An aspartate on a strand gives this site much of its character: it lies among greasy side chains, yet it calls for a positive partner. It belongs to the N-acetyltransferase that modifies the alanine at the start of ribosomal protein bS18, and the sequence used here may be one domain of that enzyme.

Target sequence: MTMDDVPAVEALERRLFPVDAWPMQMFFDELSQTDTRRYLVAEAAGSVVAYAGLMCIEPIADIQTIAVVPEFEGKGIGSALLTELIEEARRRKAADVLLEVRRDNPRAQELYTRFGFEQIHVRPRYYRDGVDALIMRLQLDLPEGGGTAV

The aspartate is Asp62. Close by on the target's strands are a second acid, Glu100, and the hydrophobic residues Ile57, Ile60, Leu98, Ile120 and Ile135. Asp96 and Asp141 add negative charge, while Arg37, Arg123, Arg128 and Arg137 add positive charge.

The binder is a 93-residue minibinder that meets this surface with its second and third helices.

Starting design: EVESLFEEAIKLFMEYFDKIKDKGEDFDSIAQQFQKKFDKYFREIVKEYRKAKDSGDPDEREKALLQIIEFILLARDLMRELYRMYRELEELR

Predicted complex (target, then binder):
């Protein structure tokens, strides 16, 4: 994702998340923080059809957003974006990758579970429409981790 | 200590909220300043998580991880509240 992509991404953000959409300035601020952020787009026929973003401050990574337009769901785009973000988290030496997902989105929950994410917490009524957020974790430092204990 | 960082973040939100409400200040500049301050607080909480992870105690690690999560969620909530207020002030113009 580049600064030039932001208007197209913001338009999709308002379409896909009408209640909880990020403001345009937030995308600009995220892209400017290259030492801790990595943002991606997927294009089809010159149009943005998906985007995702990672924040990583070693040893913590958080998937800030991941979205695919409904017309392009079921084509492996979400899996490809998630794969790249997890690889980026590994390159940045994250021990944990965190994300949050709506309780009413079982499709996304199944995707994350297939990648090895496990639910560790629930934030009740986190979204403005009263839906719970499920907090999921992928641990990257299992037995070969860089910690001094475990 | 982590509780005091949550309290400082809320206090900072209230300070910037007042700036936007009272003056109609440049929202993009205020949002950027808020994001930078929040990033500082987040890095301090990550230091506490790193200590917990390095201790080798899985329960301390999980406890610290939950504090990381709660701070991430707080930061997003406060940022969206600043954005909502700015949009309301723009509509009054």
């Amino acid at each position: 994702m580049t600064m030039d992509d932001v208007p197209a991404v913001e338009a999709l953000e308002r379409r896909l998340f009408p209640v909880d959409a990020w403001p345009m300035q937030m995308f600009f601020d995220e892209l400017s923080q290259t030492d801790t952020r990595r943002y991606l787009v997927a294009e089809a026929a010159g149009s943005v059809v998906a985007y995702a973003g990672l924040m990583c401050i070693e040893p913590i990574a958080d998937i800030q957003t991941i979205a695919v337009v409904p017309e392009f769901e079921g084509k492996g785009i979400g899996s490809a974006l998630l794969t790249e973000l997890i690889e980026e988290a590994r390159r940045r030496k994250a021990a944990d990758v965190l994300l949050e997902v709506r309780r009413d989105n079982p499709r996304a929950q199944e995707l994350y579970t297939r990648f090895g994410f496990e639910q560790i917490h629930v934030r009740p009524r986190y979204y403005r429409d009263g839906v719970d957020a499920l907090i999921m974790r992928l641990q990257l430092d299992l037995p070969e981790g860089g910690g001094t204990a475990v | 200590e982590v509780e005091s960082l949550f309290e400082e973040a809320i206090k900072l939100f209230m300070e910037y909220f007042d700036k936007i409400k009272d003056k109609g200040e440049d929202f993009d500049s205020i949002a950027q300043q808020f994001q930078k301050k929040f990033d500082k607080y987040f890095r301090e909480i990550v230091k506490e998580y790193r200590k917990a992870k390095d201790s080798g105690d899985p329960d301390e690690r999980e406890k610290a991880l939950l504090q990381i999560i709660e701070f991430i969620l707080l930061a997003r909530d406060l940022m969206r509240e600043l954005y909502r207020m700015y949009r309301e002030l723009e509509e009054l113009r």

In the starting model, the binder's Arg76 forms salt bridges with Asp62 and Glu100 and hydrogen-bonds to Gln64. Ile69 packs on Leu98, Ile120 and Ile135, and Phe42 packs on Met55 and Ile57. Structures and outcomes alike are computed from modelled complexes, not measured, so whether any of these designs binds is unknown. Each round is compared with the best design so far, and its changes are kept only if it comes out ahead.

## Round 1: positions 43, 65 and 84

Three changes are made to the starting design: Arg43→Ser, Leu65→Glu and Arg84→Gln. Arg43, on helix 2, pairs with Asp35 and packs on Ile57. On helix 3, Leu65 packs on Asp96, Leu98 and Arg137, and Arg84 sits near the like charge of Arg128. The trio comes out behind in the prediction and is dropped. Ser43 only grazes Ile57, Gln84 hydrogen-bonds to Arg128, and Glu65 gains a salt bridge with Arg137 but lies close to Asp96. That repulsion, with the lost Asp35 pairing, may explain the result, though the three effects cannot be separated.

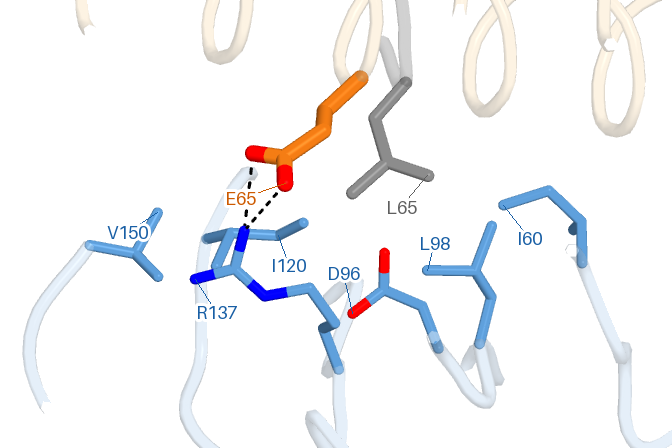
Leu65→Glu beside target residues Asp96, Leu98 and Arg137, with the old side chain in gray, the new one in orange and the target in blue. In every panel, a dashed line is a polar contact in that particular model; a bond that most other predictions lack is treated as absent in the text.

## Round 2: positions 42, 43 and 80

The starting design now takes Phe42→Met, Arg43→Tyr and Arg80→Gln. Phe42 packs on Met55 and Ile57, Arg43 pairs with Asp35, and Arg80, on helix 3, pairs with Asp20 while lying near Arg128. In the prediction the variant comes out level, so nothing is carried forward. Met42 and Tyr43 both pack on Ile57, and the Gln80 side chain hydrogen-bonds to the backbone of Asp20. Hydrophobic contact with Ile57 is kept, which may offset the two lost salt bridges.

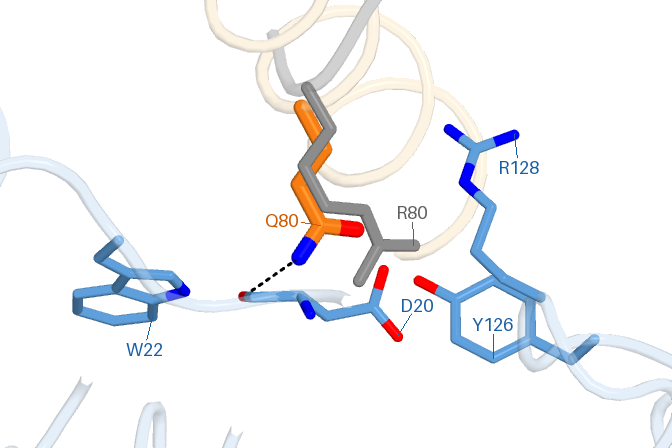
Arg80→Gln near target residues Asp20, Trp22, Tyr126 and Arg128.

## Round 3: position 28

A single change, Asp28→Arg, is made at the start of the helix 2 contacts, where Asp28 packs on Gln25 of the target. It comes out level, and the starting design stands. Arg28 packs on Gln25 as well. Because Gln25 is neutral, the reversal of charge probably matters little to it.

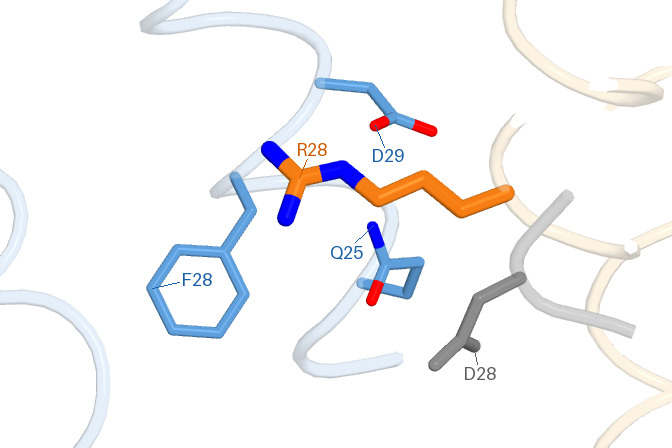
Asp28→Arg beside target residues Gln25, Phe28 and Asp29.

## Round 4: positions 32, 49 and 76

Here Gln32→Met, Tyr49→Arg and Arg76→Leu are made together. Gln32 just brushes Asp29. Tyr49 packs on Pro59 and Ile60 and hydrogen-bonds to Asp96, and Arg76 holds Asp62, Gln64 and Glu100. The combination comes out behind, and none of it is kept. Met32 packs on Asp29 and Arg49 forms a salt bridge with Asp96, but the Pro59 and Ile60 packing is gone, and Leu76 makes only slight contact with Glu100 and Tyr126. An uncharged leucine cannot pair with the two acids, a likely part of the loss, though not one this round isolates.

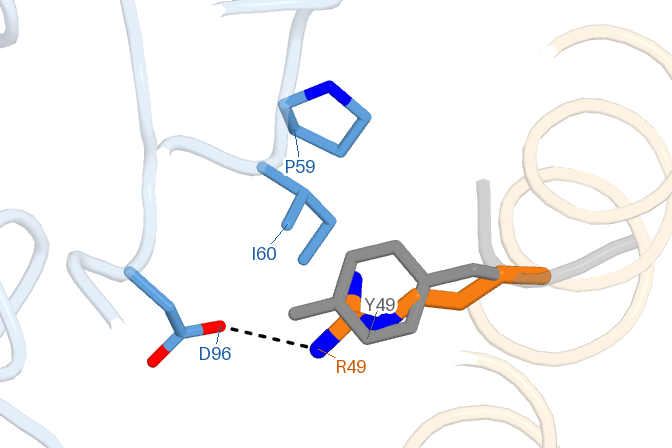
Tyr49→Arg against target residues Pro59, Ile60 and Asp96.

## Round 5: positions 32, 56 and 61

The next set is Gln32→Gly, Gly56→Met and Arg61→Asn. Gln32 again only brushes Asp29, and Gly56, in the loop between helices 2 and 3, has no steady contact with the target. Arg61, on helix 3, forms salt bridges with Asp96 and Asp141 despite lying near Arg137. This variant falls behind in the prediction and is set aside. Gly32 and Met56 change little at the interface, while Asn61 merely grazes Arg137. The loss of both salt bridges is the plainest candidate for the cause, but the changes were not tested apart.

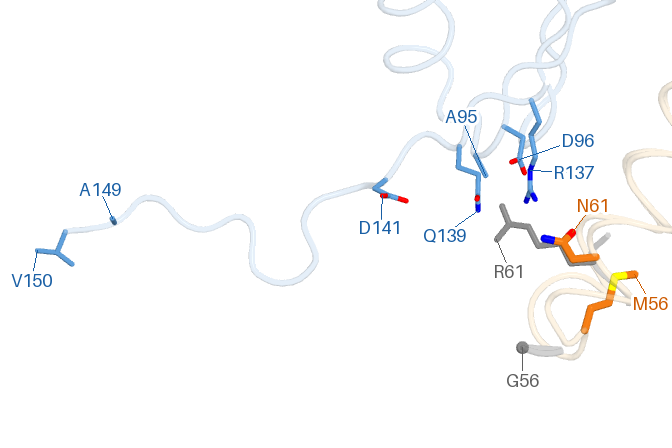
Arg61→Asn and Gly56→Met, with target residues including Asp96, Arg137 and Asp141.

## Round 6: positions 61, 76 and 80

Arg61→Glu, Arg76→Lys and Arg80→Ile are introduced together. The three arginines hold, in turn, Asp96 and Asp141; Asp62, Gln64 and Glu100; and Asp20. The result comes out level, so the starting design remains the best so far. Glu61 pairs with Arg137 instead, Lys76 keeps its salt bridges with Asp62 and Glu100, and Ile80 packs on Trp22. New contacts seem to balance lost ones, but the contributions are mixed.

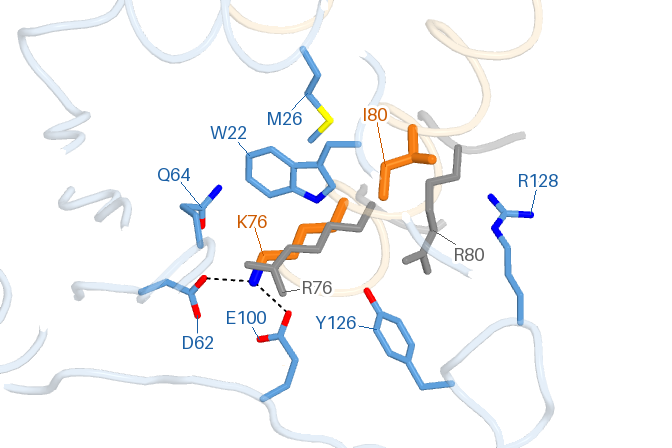
Arg76→Lys and Arg80→Ile, with target residues including Trp22, Asp62, Glu100 and Tyr126.

## Round 7: position 54

Asp54→Gln is tried near the end of helix 2, where Asp54 has no steady contact with the target. It comes out level and is not carried forward. Gln54 has no steady contact either. Elsewhere in the model, Lys53 gains a salt bridge with Asp141 and Gln35 a hydrogen bond to Glu30, yet the prediction does not move, and the contacts do not say why.

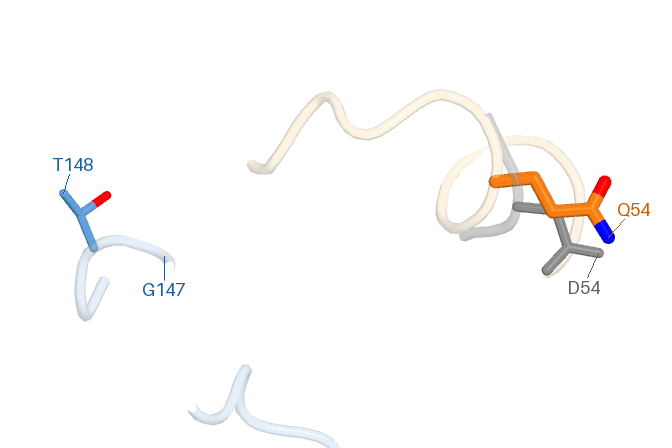
Asp54→Gln near target residues Gly147 and Thr148.

## Round 8: positions 50, 61 and 73

Arg50→Tyr, Arg61→Lys and Leu73→Asn form the next set. The Arg50 side chain hydrogen-bonds to the backbone of Glu58, Arg61 pairs with Asp96 and Asp141, and Leu73 packs on Arg123 and Tyr126. Together the changes come out behind, and the starting design stands. Tyr50 packs on Pro59, Lys61 barely reaches Asp96 and Gln139, and Asn73 keeps only Tyr126. Lys61 retains the positive charge but not the salt bridges, which may contribute, as may the smaller, polar Asn73.

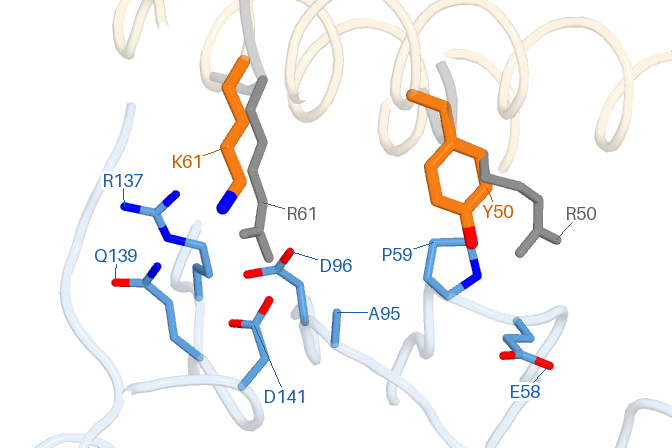
Arg61→Lys and Arg50→Tyr, with target residues including Glu58, Pro59, Asp96 and Asp141.

## Round 9: position 28

Position 28 returns with Asp28→His, again replacing an aspartate that packs on Gln25. The change comes out level and is not kept. His28 also packs on Gln25. As with arginine, the contact survives a change of side chain, which suggests an undemanding position.

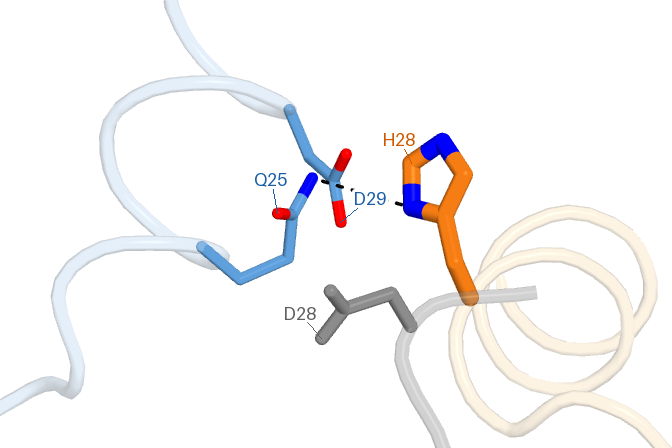
Asp28→His beside target residues Gln25 and Asp29.

## Round 10: position 76

Arg76→Lys is now made alone on the starting design, at the residue that pairs with Asp62 and Glu100 and hydrogen-bonds to Gln64. It comes out ahead in the prediction and becomes the best design so far. Lys76 keeps both salt bridges and packs on Glu100, giving up the Gln64 hydrogen bond, while Leu73 gains packing on Ile135. A positive charge still answers the two acids, though that alone does not show why lysine should surpass arginine. Since the same change only drew level in Round 6, its companions there probably cost something.

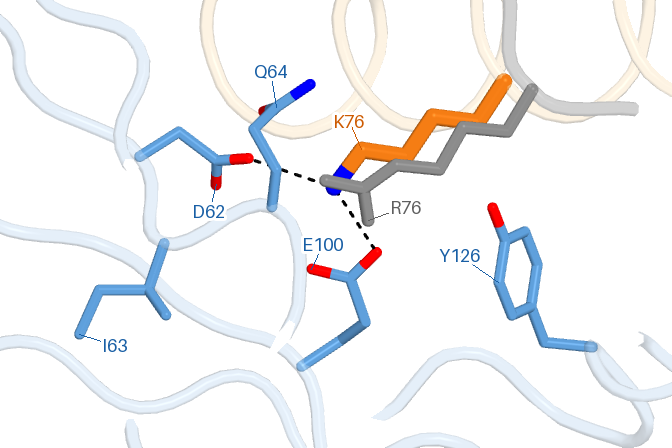
Arg76→Lys between target residues Asp62 and Glu100, with Ile63, Gln64 and Tyr126 nearby.

## Round 11: position 72

With Lys76 in place, Ile72→Leu is tried on helix 3, where Ile72 packs on Asp62. It comes out level, and isoleucine stays for now. Leu72 packs on Asp62 too. The two side chains are equal in size and equally greasy, which fits the lack of change.

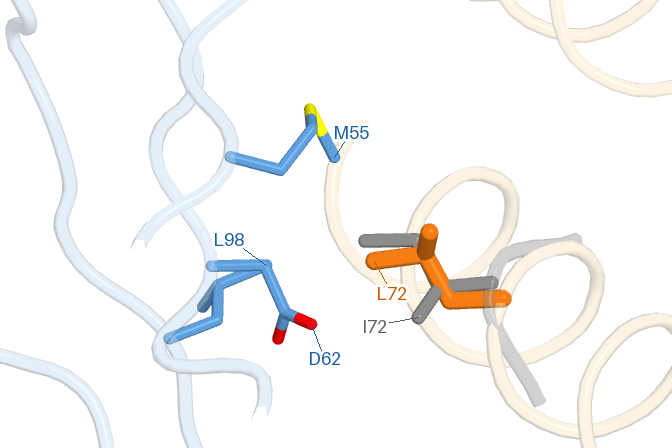
Ile72→Leu near target residues Met55, Asp62 and Leu98.

## Round 12: position 35

Gln35→Arg is made on helix 2, where Gln35 lightly touches Glu30, Gln33 and Arg37. The prediction comes out level, and the change is not kept. Arg35 lightly touches Met26, Glu30 and Gln33. Although Glu30 carries the opposite charge, no salt bridge appears in the model, so little seems to be gained.

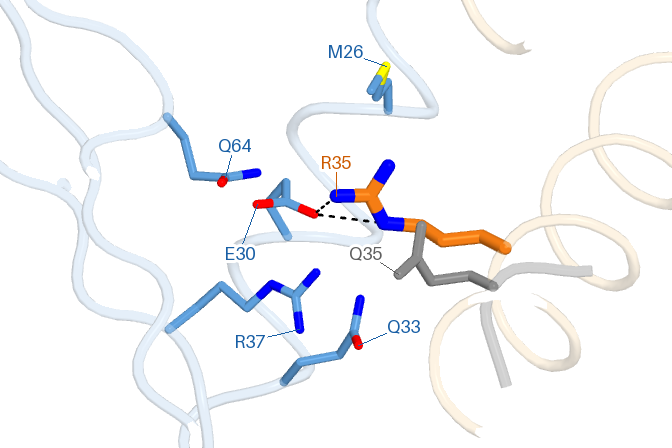
Gln35→Arg among target residues Met26, Glu30, Gln33, Arg37 and Gln64.

## Round 13: position 65

Leu65→Phe tests a larger hydrophobic side chain where Leu65 packs on Leu98 and Arg137. It comes out behind, so leucine remains. Phe65 touches more of the target, adding Ile60 and Asp96, but Tyr49 loses its hydrogen bond to Asp96 and Lys53 its packing on Pro59 and Ala95. The bulkier ring may disturb these neighbors.

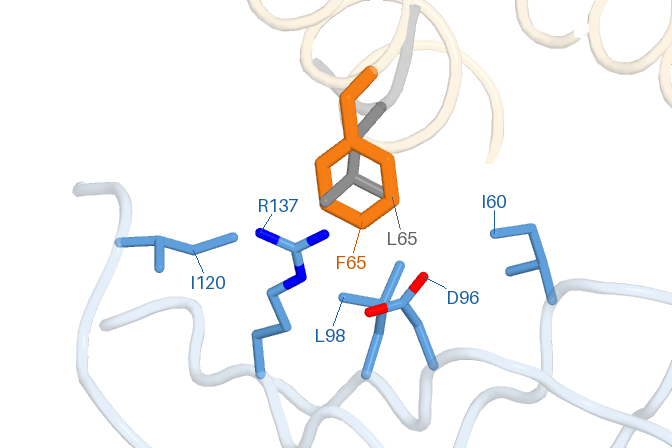
Leu65→Phe against target residues Ile60, Asp96, Leu98, Ile120 and Arg137.

## Round 14: positions 6, 35 and 74

Phe6→His, Gln35→Arg and Leu74→Asp are combined. Phe6, on helix 1, and Leu74, on helix 3, have no steady contact with the target, and Gln35 has only light ones. The set comes out level and is not carried forward. His6 remains without contact, Arg35 packs on Asp29, and Asp74 forms a salt bridge with Arg123 just as the binder's Asp77 loses its own. One acid appears to replace another, which fits an unchanged prediction.

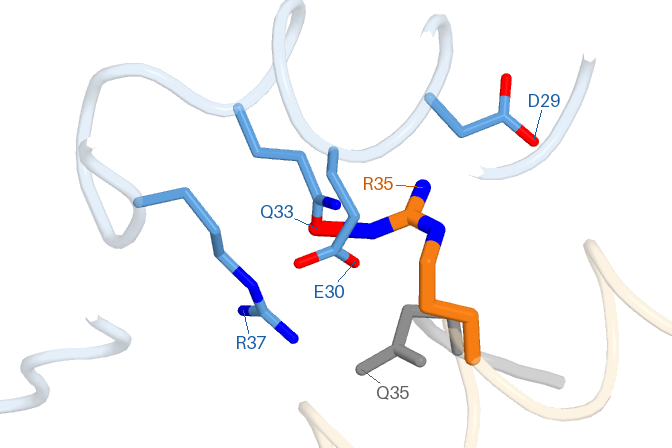
Gln35→Arg near target residues Asp29, Glu30, Gln33 and Arg37.

## Round 15: position 77

Asp77→Ala removes a helix 3 side chain that pairs with Arg123 and packs on Tyr126. It comes out level, and aspartate is retained. Ala77 only grazes Tyr126. The binder's Glu70 also pairs with Arg123, so the charge at position 77 may be partly redundant.

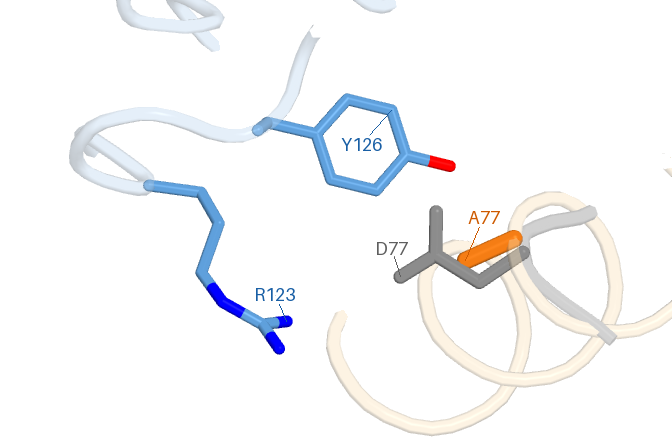
Asp77→Ala beside target residues Arg123 and Tyr126.

## Round 16: positions 39, 64 and 72

Asp39→Glu, Ala64→Arg and Ile72→Leu are made together. Asp39 pairs with Arg37, Ala64 has no steady contact, and Ile72 packs on Asp62. The trio comes out ahead in the prediction, and all three changes join Lys76 in the best design so far. Glu39 keeps the salt bridge with Arg37 and packs on Ile57, though it lies near Asp35. Arg64 makes no steady contact, and Leu72 packs on Asp62 as before. The longer acid at position 39 may help, but the gain cannot be assigned to it alone.

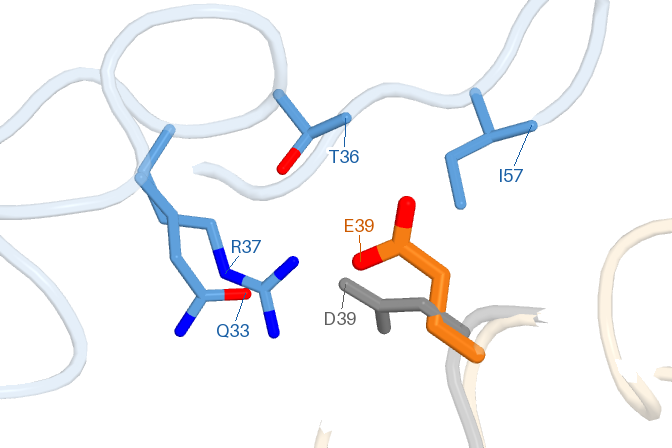
Asp39→Glu near target residues Gln33, Thr36, Arg37 and Ile57.

## Round 17: position 65

Leu65→Phe is made again, now on the updated design, where Leu65 still packs on Leu98 and Arg137. It comes out behind once more, and leucine stays. Phe65 again adds Ile60 and Asp96, while the Tyr49 hydrogen bond and the Lys53 packing are lost. The same pattern on two backgrounds strengthens the inference that the larger ring fits poorly with its neighbors.

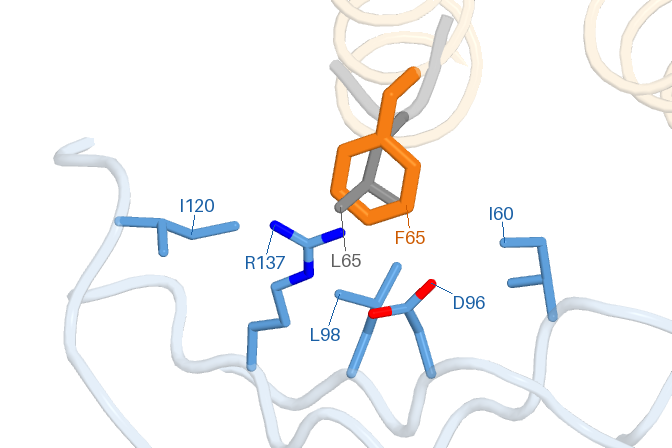
Leu65→Phe on the updated design, with target residues Ile60, Asp96, Leu98, Ile120 and Arg137.

## The final design

The overall best is the design from Round 16, which carries Asp39→Glu, Ala64→Arg, Ile72→Leu and Arg76→Lys. It comes out far ahead of the starting design in the prediction, and its interface is modelled with confidence.

Final design: EVESLFEEAIKLFMEYFDKIKDKGEDFDSIAQQFQKKFEKYFREIVKEYRKAKDSGDPDEREKRLLQIIEFLLLAKDLMRELYRMYRELEELR

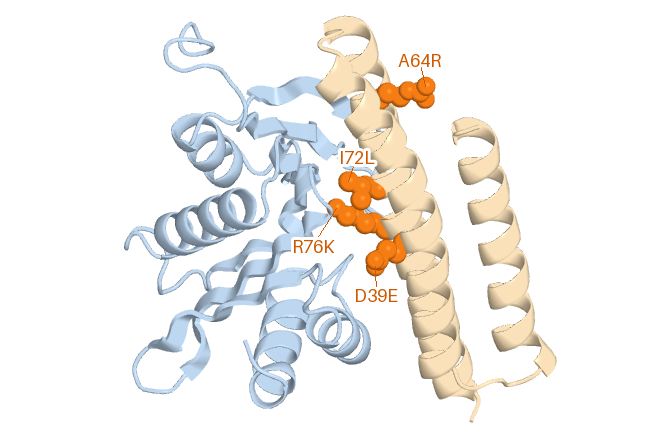
The whole final complex, with the target in pale blue, the binder in pale orange and the side chains that differ from the start as orange spheres.

## What this target wants from a binder

The predictions favor a positive side chain at position 76, facing Asp62 and Glu100. Lysine there is the one change that comes out ahead by itself, while leucine appears only in a losing combination. Position 61 also seems to suit arginine, which pairs with Asp96 and Asp141. Asparagine and lysine there come out behind in company, but glutamate drew level beside the helpful Lys76, so the case is not settled.

Position 65 wants a hydrophobic side chain of leucine's size: phenylalanine fails twice alone, and glutamate fails in company. Around it, Ile69 covers Leu98, Ile120 and Ile135, while Phe42 and Val46 cover Ile57. These contacts argue for greasy residues, though positions 46 and 69 were never varied and methionine at 42 was tolerated in a mixed set. Tyr49 offers both packing on Pro59 and Ile60 and a hydrogen bond to Asp96, so it is best left alone.

An acid suits position 39, opposite Arg37, with glutamate present in the winning set. Position 72 accepts isoleucine or leucine. Positions 28, 35, 54 and 77 tolerate the changes tried, so they offer room for other design needs but little predicted gain. What the predictions advise against is crowding position 65, and, less certainly, giving up the positive charge at position 76 or placing a negative one beside Asp96.